Client: My target is peptidyl-prolyl cis-trans isomerase C: MAKTAAALHILVKEEKLALDLLEQIKNGADFGKLAKKHSICPSGKRGGDLGEFRQGQMVPAFDKVVFSCPVLEPTGPLHTQFGYHIIKVLYRN

My starting minibinder has 91 residues: GLSKRQLRLFERFRKDAVEILEEYAKGEVENPLEKMMGLIAEYALKDPNASPLEERVLKMVERYEKEGRKFAKEAIKEVKKIVDEVIKELQ

Modelled complex:
């Protein structure tokens, strides 16, 4: 089983925007550019890069998605109290 | 007690929160509450034990946002105090 992963992340407040961004990414738009433009998280300044983390280090809902979704395919939106998350796993080790 | 990883996360949170407020003071950020919400959300993904820190910081920023940009220096001092208090409470 994979022990580590690296992922890109976008968080936005509105579902409509999250769905639009997800569609754009699926159609070839640069995840990092969209993260810089739209994400409200500090990682947005770094193209959404959350860095590398070990399985179990993140909160359970996020950890489950990251360690089960297809690598390099954008996933979401995941709804939380903070808004709508788009996730793209770059690799798992 | 706090792990080394958790302590590093709180220290990074403090640094990031101060940077947002410094940018607000300079007029480089117009919506510090939204930026702080994004910071809180990102750190909530990384550590579920951060909730008390998150609530205190958001309430403080909301208050200073209403009071205007000139109070950003006071908000920076208060953020540092809040983070230090939460670290002490969790140790």
């Amino acid at each position: 089983m994979a022990k580590t992963a690296a992922a890109l992340h976008i968080l936005v407040k509105e579902e409509k925007l999250a769905l639009d961004l997800l569609e754009q990414i699926k159609n070839g738009a640069d995840f990092g550019k969209l993260a810089k433009k739209h994400s409200i998280c500090p990682s947005g300044k770094r193209g959404g890069d959350l860095g590398e983390f070990r399985q179990g280090q993140m909160v359970p809902a996020f950890d489950k998605v990251v360690f089960s979704c297809p690598v390099l395919e954008p996933t979401g939106p995941l709804h939380t109290q903070f808004g709508y998350h788009i996730i793209k796993v770059l690799y798992r080790n | 007690g706090l792990s080394k990883r958790q302590l590093r996360l709180f220290e990074r949170f403090r640094k990031d929160a101060v940077e947002i407020l410094e940018e607000y003071a300079k007029g480089e950020v117009e919506n510090p509450l939204e930026k702080m919400m994004g910071l809180i959300a990102e750190y909530a993904l990384k550590d579920p034990n951060a909730s008390p820190l998150e609530e205190r910081v958001l309430k403080m920023v909301e208050r200073y946002e209403k009071e205007g940009r000139k109070f950003a220096k006071e908000a920076i001092k208060e953020v540092k105090k809040i983070v230090d208090e939460v670290i002490k409470e969790l140790q």

What does the site look like?

Consultant: The binder's second helix does most of the work. Its Glu42 meets target Cys41, Pro42, Ser43, Arg46 and Leu50, its Leu45 reaches target His9, Val59 and Phe62, and its Ile40, Ala41 and Ala44 rest against target Phe82. All structures and outcomes here are computed predictions, not measurements.

Client: What do Ala41Ile and Glu54Gln do to the binder's affinity?

Consultant: They sharply lower predicted affinity. Binder Ala41 lies against target Phe82, which Glu54 grazes, and the variant has no reliable pose. Isoleucine may crowd that surface, though neither change is isolated.

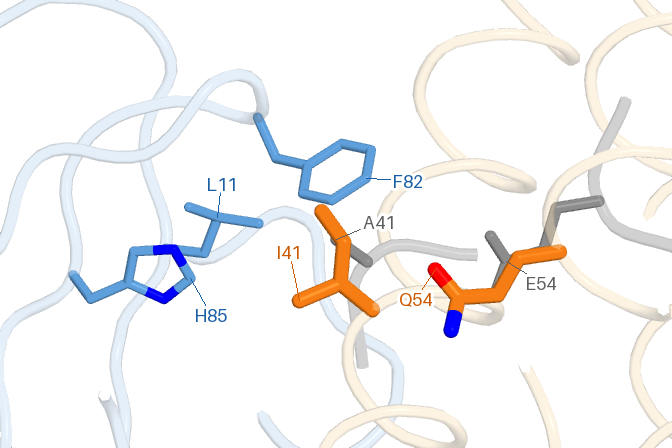
Ala41Ile and Glu54Gln are shown with target Leu11, Phe82 and His85, with old side chains gray, new ones orange and target residues blue. Each close-up shows one of several predicted models, with close polar atoms joined by dashes; the discussion ignores those that don't recur across predictions.

Client: Do Leu39Ile and Glu42Asn weaken or strengthen binding?

Consultant: They greatly weaken modelled binding, leaving no convincing placement. Binder Leu39 touches target Pro42, while Glu42 hydrogen-bonds to target Ser43 and forms a salt bridge with target Arg46. Shorter, neutral asparagine may lack the reach.

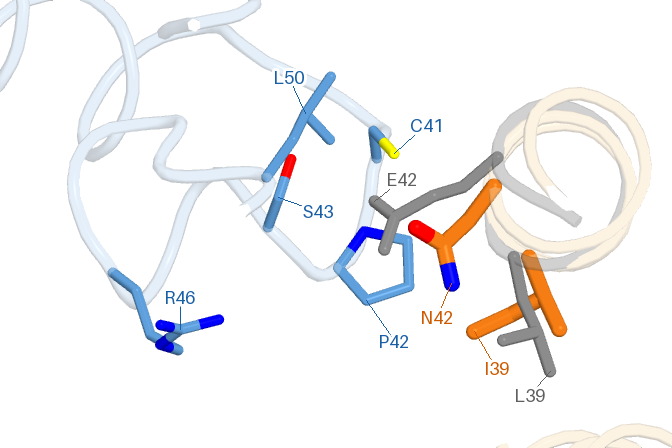
Glu42Asn and Leu39Ile appear beside target Pro42, Ser43 and Arg46.

Client: Do Gly38Leu and Glu42Ser leave binding intact?

Consultant: No, predicted binding is badly impaired, and the pose is uncertain. Binder Gly38 skims target Ile40, Cys41 and Pro42, where leucine may not fit, and serine probably covers less surface than glutamate.

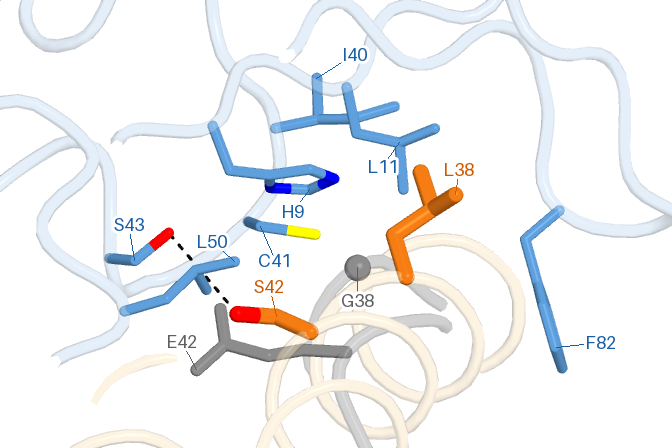
Glu42Ser and Gly38Leu appear with target Ile40, Cys41 and Ser43.

Client: Are Met37His, Lys46Arg and Pro48Glu tolerated without loss of affinity?

Consultant: Yes, and predicted affinity even improves, making this the incumbent, the design that further changes build on. His37 settles against target Lys13 and Phe82, where methionine only brushes Phe82. Binder Arg46 replaces lysine's glancing contacts with packing against target Met58 and a hydrogen bond to target Leu50's backbone. Glu48 keeps target Val59 and adds Pro60. Any of the three could be responsible.

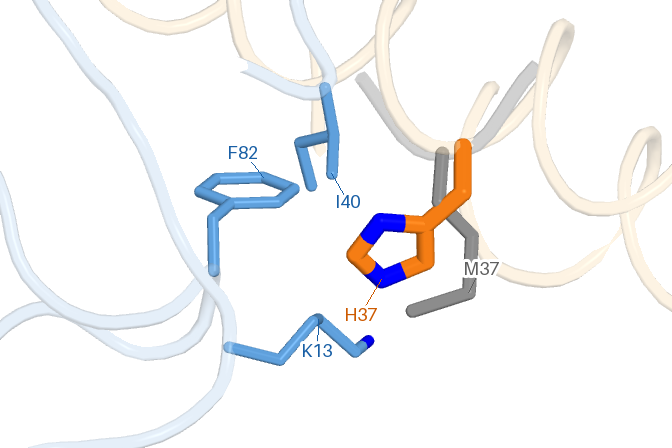
Met37His is shown with target Lys13, Ile40 and Phe82.

Client: Are Ile20Leu and Ala50Ile favourable changes?

Consultant: Yes, they are predicted to be favourable, and both join the incumbent. Neither position, in the first helix and a loop respectively, steadily touches the target before or after. Binder His37 gains a hydrogen bond to target Phe82's backbone, while Arg5 loses one to target Gln57's backbone, so the benefit may be indirect.

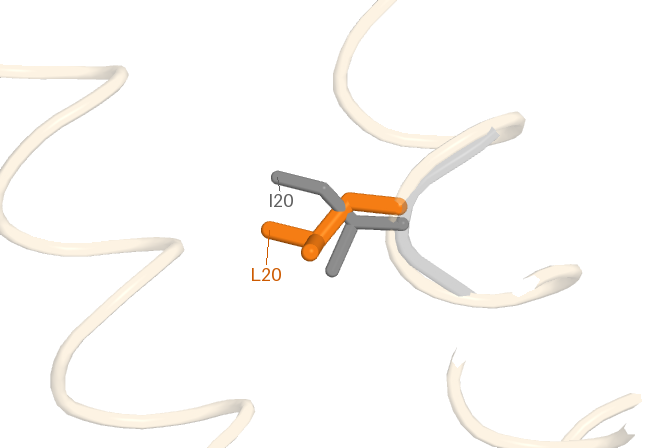
Ile20Leu is shown with no target residue close enough to draw.

Client: What do Gly38Trp and Arg46Ala do to affinity?

Consultant: They lower computed affinity steeply, with no dependable pose. Tryptophan may collide with the target loop around Ile40, and alanine removes most of the side chain that meets target Met58.

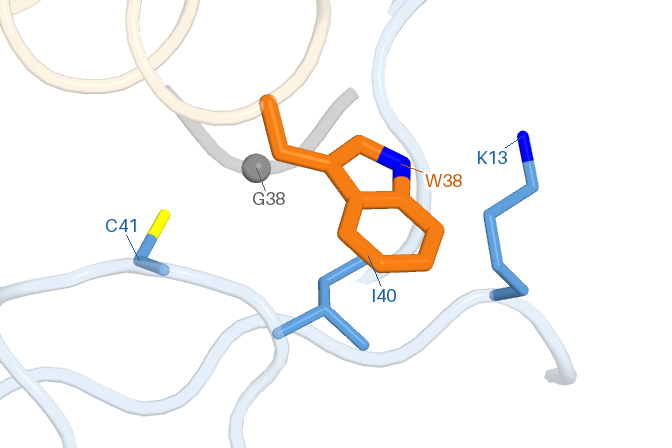
Gly38Trp appears beside target Lys13, Ile40 and Cys41.

Client: Do Gly38Met, Leu39Thr and Ser51Gln weaken or strengthen binding?

Consultant: They severely weaken predicted binding, and the new contacts are unresolved. Beforehand, binder Leu39 meets target Pro42 and Ser51 grazes target Gln81 and Phe82. Bulk replacing Gly38 is again a suspect.

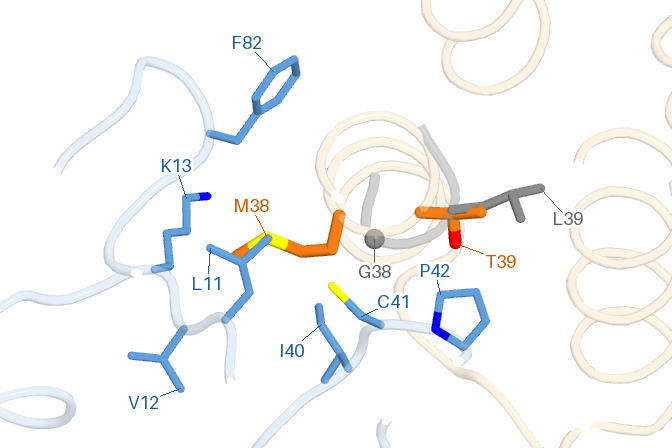
Gly38Met and Leu39Thr appear with target Ile40, Cys41 and Pro42.

Client: Do Glu42Tyr and Glu54Arg leave binding intact?

Consultant: Yes, predicted binding is essentially untouched, so the incumbent stays. Tyr42 loses glutamate's hydrogen bonds and salt bridge but still covers target Cys41, Pro42, Ser43 and Leu50, suggesting that coverage matters more than charge. Arg54 keeps target Phe82 but drops a hydrogen bond to Gln81. New bonds from binder Arg5 and Ser51 may compensate.

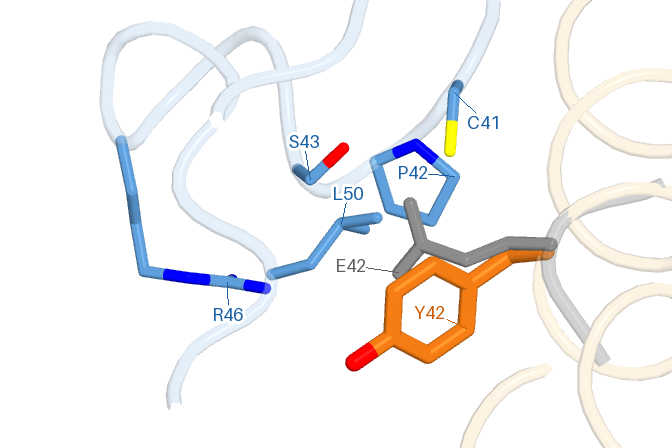
Glu42Tyr is shown with target Cys41, Pro42, Ser43, Arg46 and Leu50.

Client: Are Ala44Gln and Glu54Leu tolerated without loss of affinity?

Consultant: No, modelled affinity falls. Gln44 retains target Phe82 and adds a hydrogen bond to Gln81, but Leu54, in the third helix, loses both partners. Binder Glu42 also slips off target Leu50.

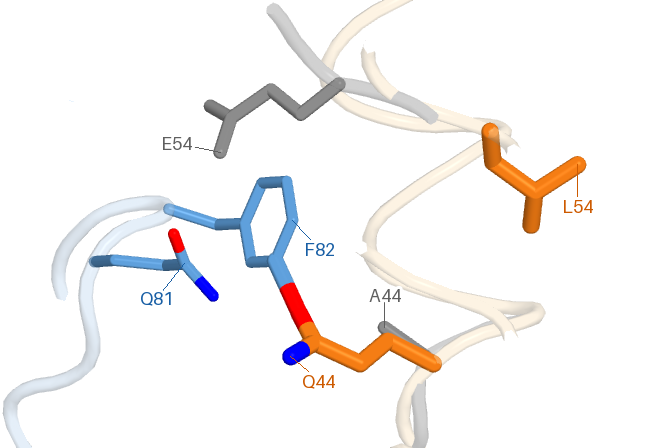
Ala44Gln and Glu54Leu appear with target Gln81 and Phe82.

Client: Are Glu34Asp and Glu48Val favourable for binding?

Consultant: No, the prediction is unfavourable. The shorter Asp34 only brushes target Ile40, and Val48 leaves target Val59. Binder His37 also loses target Lys13 and Phe82, and gains elsewhere apparently fall short.

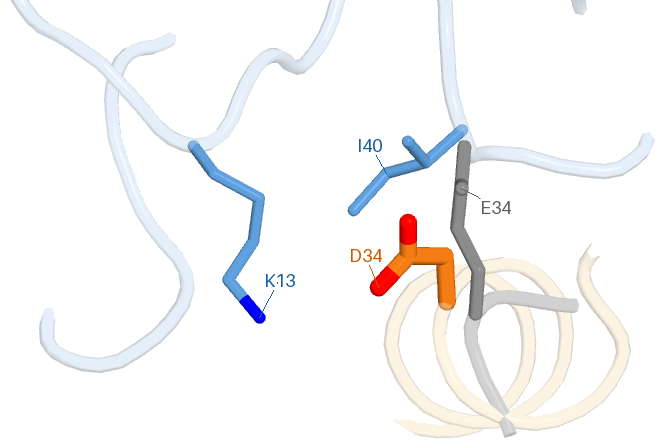
Glu34Asp is shown beside target Lys13 and Ile40.

Client: What do Glu34Phe and Glu42Val do to affinity?

Consultant: They drastically lower expected affinity, and no credible pose emerges. Phenylalanine adds bulk near target Ile40, while short, branched valine probably cannot span the patch around target Ser43.

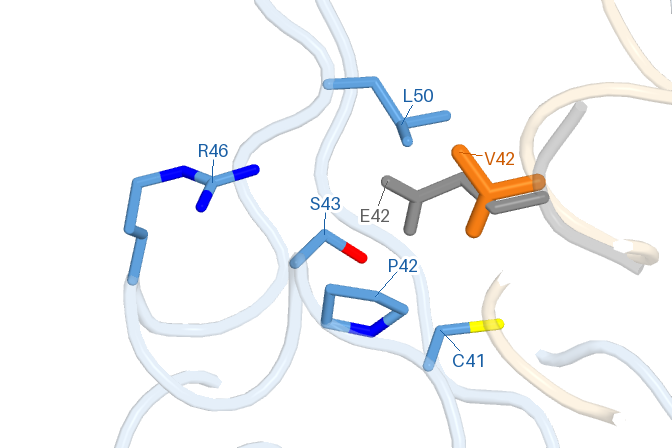
Glu42Val appears with target Pro42, Ser43 and Leu50.

Client: Do Arg46Ile, Glu48Tyr and Ser51His weaken or strengthen binding?

Consultant: They greatly weaken predicted binding. Ile46 loosens the contact with target Met58, and Tyr48 gives up target Val59. His51 gains a hydrogen bond to target Gln81, but binder His37 and Ile40 lose interactions with target Phe82.

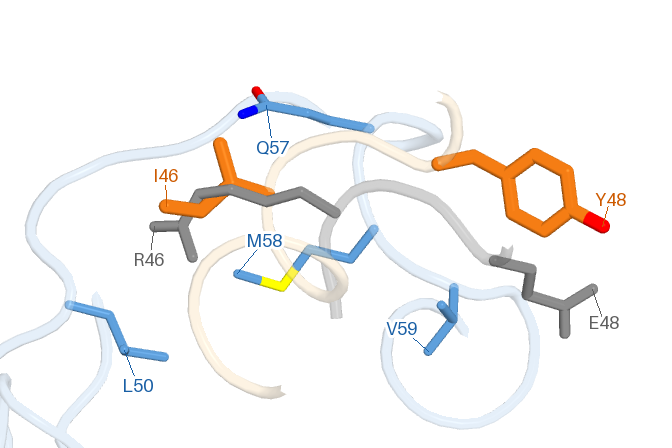
Arg46Ile and Glu48Tyr appear with target Gln57, Met58 and Val59.

Client: Do Gly38Trp, Ala41Tyr and Leu45Ile leave binding intact?

Consultant: No, modelled binding suffers heavily, without a trustworthy pose. Large rings replace tiny residues facing target Ile40 and Phe82, plausibly holding the helix away, while isoleucine may fit differently against target His9.

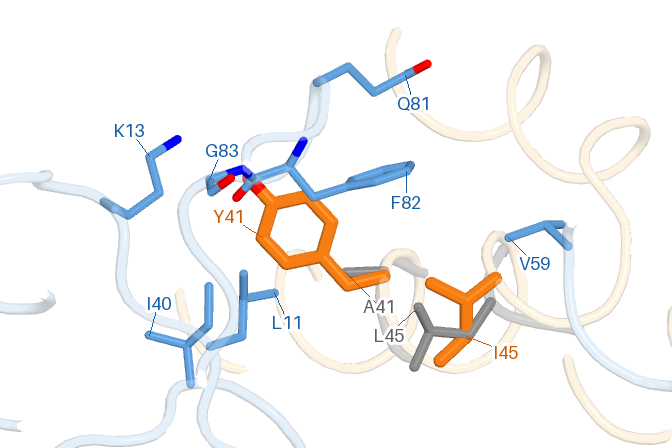
Leu45Ile and Ala41Tyr are laid onto the earlier design's pose, with target Leu11, Val59 and Phe82.

Client: Are Arg5Ser and Ser51Thr tolerated?

Consultant: Yes, with predicted affinity about unchanged, so neither is kept. Ser5 gives up only a faint contact with target Gln57, and Thr51 grazes target Gln81 and Phe82 as serine does.

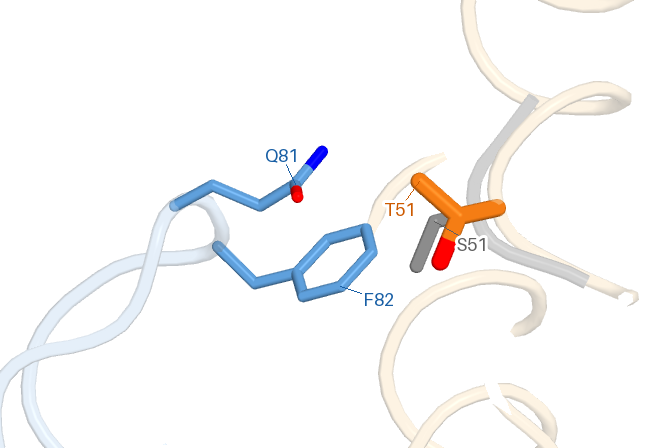
Ser51Thr is shown near target Gln81 and Phe82.

Client: Are Glu34Arg and Leu45Val favourable changes?

Consultant: No, they are predicted to be highly unfavourable. Val45 keeps target Phe62 and the backbone hydrogen bond with Val59 but misses His9, perhaps for lack of length. Arg34 merely skims target Ile40, and binder His37 loses target Lys13 and its bond to Phe82.

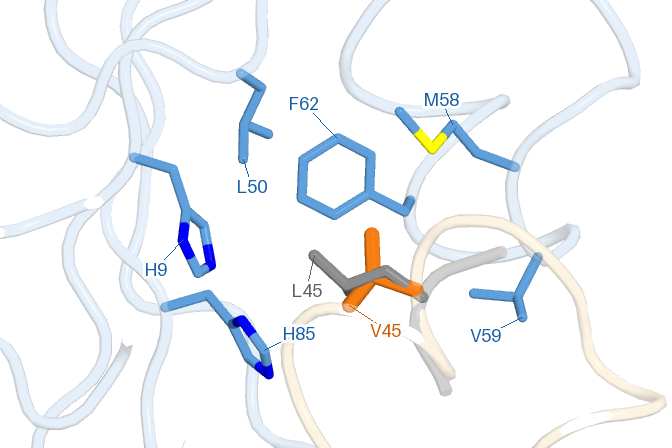
Leu45Val appears with target His9, Val59 and Phe62.

Client: What do Glu34Ile, Leu45Ile and Arg46Met do to affinity?

Consultant: They lower computed affinity. Ile34 preserves contact with target Ile40, but Ile45 trades target His9 for Met58, which binder Met46 now hardly reaches. Binder Ile40 and Glu48 also lose their packing.

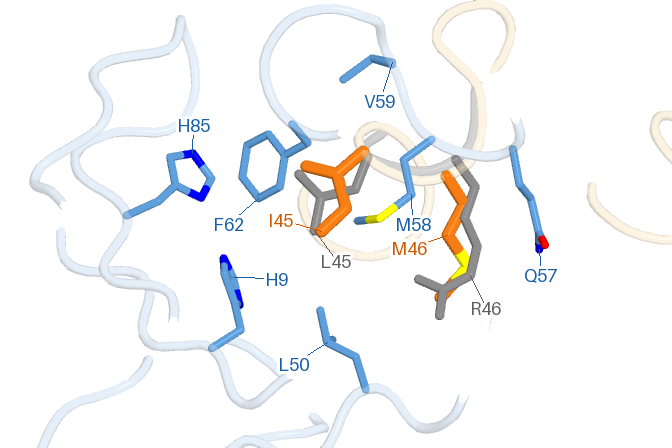
Leu45Ile and Arg46Met appear with target His9, Met58 and Phe62.

Client: Do Glu34Met, His37Ile and Ala41Met weaken or strengthen binding?

Consultant: They sharply weaken predicted binding. Met34 adds target Lys13, and Met41 adds target Leu11, Cys41 and His85. Yet Ile37 loses target Lys13 and Phe82, and binder Glu42 loses its salt bridge and some packing. The added bulk may displace the helix.

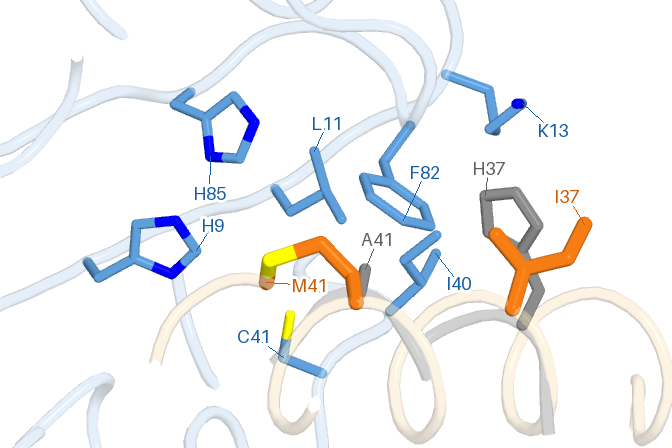
Ala41Met and His37Ile appear with target Leu11, Ile40, Phe82 and His85.

Client: Do Asp47Asn and Ser51Ala leave binding intact?

Consultant: Yes, and predicted binding improves, so both are kept. Where Asp47 only grazes target Val59, Asn47 rests against it and hydrogen-bonds to the backbones of target Gln57 and Met58. Its amide can donate hydrogen bonds, unlike aspartate, which may explain the gain, though Ala51 comes with it and makes no steady contact. Binder Glu23 and Lys35 gain contacts, while His37 loses target Lys13 and Phe82.

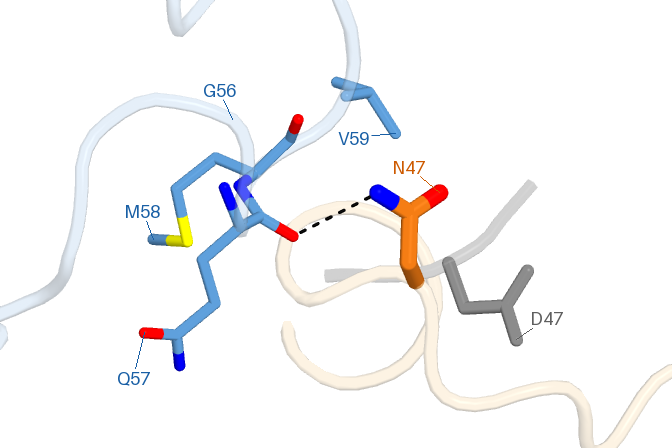
Asp47Asn is shown with target Gln57, Met58 and Val59.

Client: Which design is best overall?

Consultant: This incumbent, carrying Ile20Leu, Met37His, Lys46Arg, Asp47Asn, Pro48Glu, Ala50Ile and Ser51Ala, is predicted to bind far better than the start, with a confidently modelled interface: GLSKRQLRLFERFRKDAVELLEEYAKGEVENPLEKMHGLIAEYALRNENIAPLEERVLKMVERYEKEGRKFAKEAIKEVKKIVDEVIKELQ

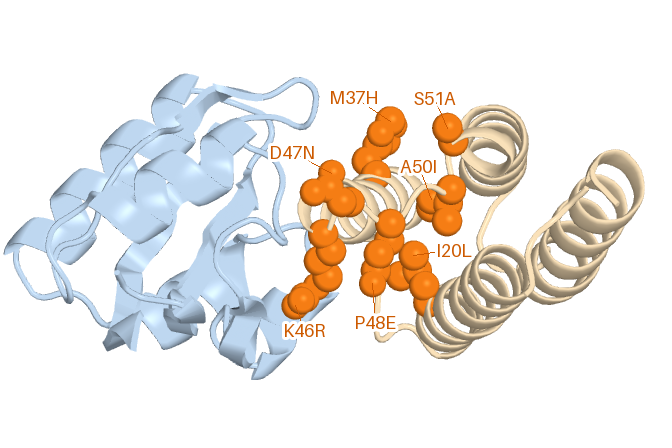
The final complex shows the target in pale blue, the binder in pale orange and the changed side chains as orange spheres.

Client: What does this target want from a binder?

Consultant: The predictions favour a close-fitting helix with small residues at binder positions 38 and 41, leucine at 39 against target Pro42, and alanine at 44 against target Phe82. Position 42 suits a side chain long enough to cover target Cys41 through Ser43, such as glutamate or perhaps tyrosine. Leucine at 45 reaches target His9 and Phe62, while arginine at 46 and asparagine at 47 offer hydrogen bonds to the target's backbone. At the edge, binder Glu23 pairs with target Lys45, and binder Lys35 bonds to target Ser39's backbone.

The predictions argue against bulk at 38 or 41, short side chains at 42, and valine or isoleucine at 45. Because every variant combines changes, these preferences remain inferences.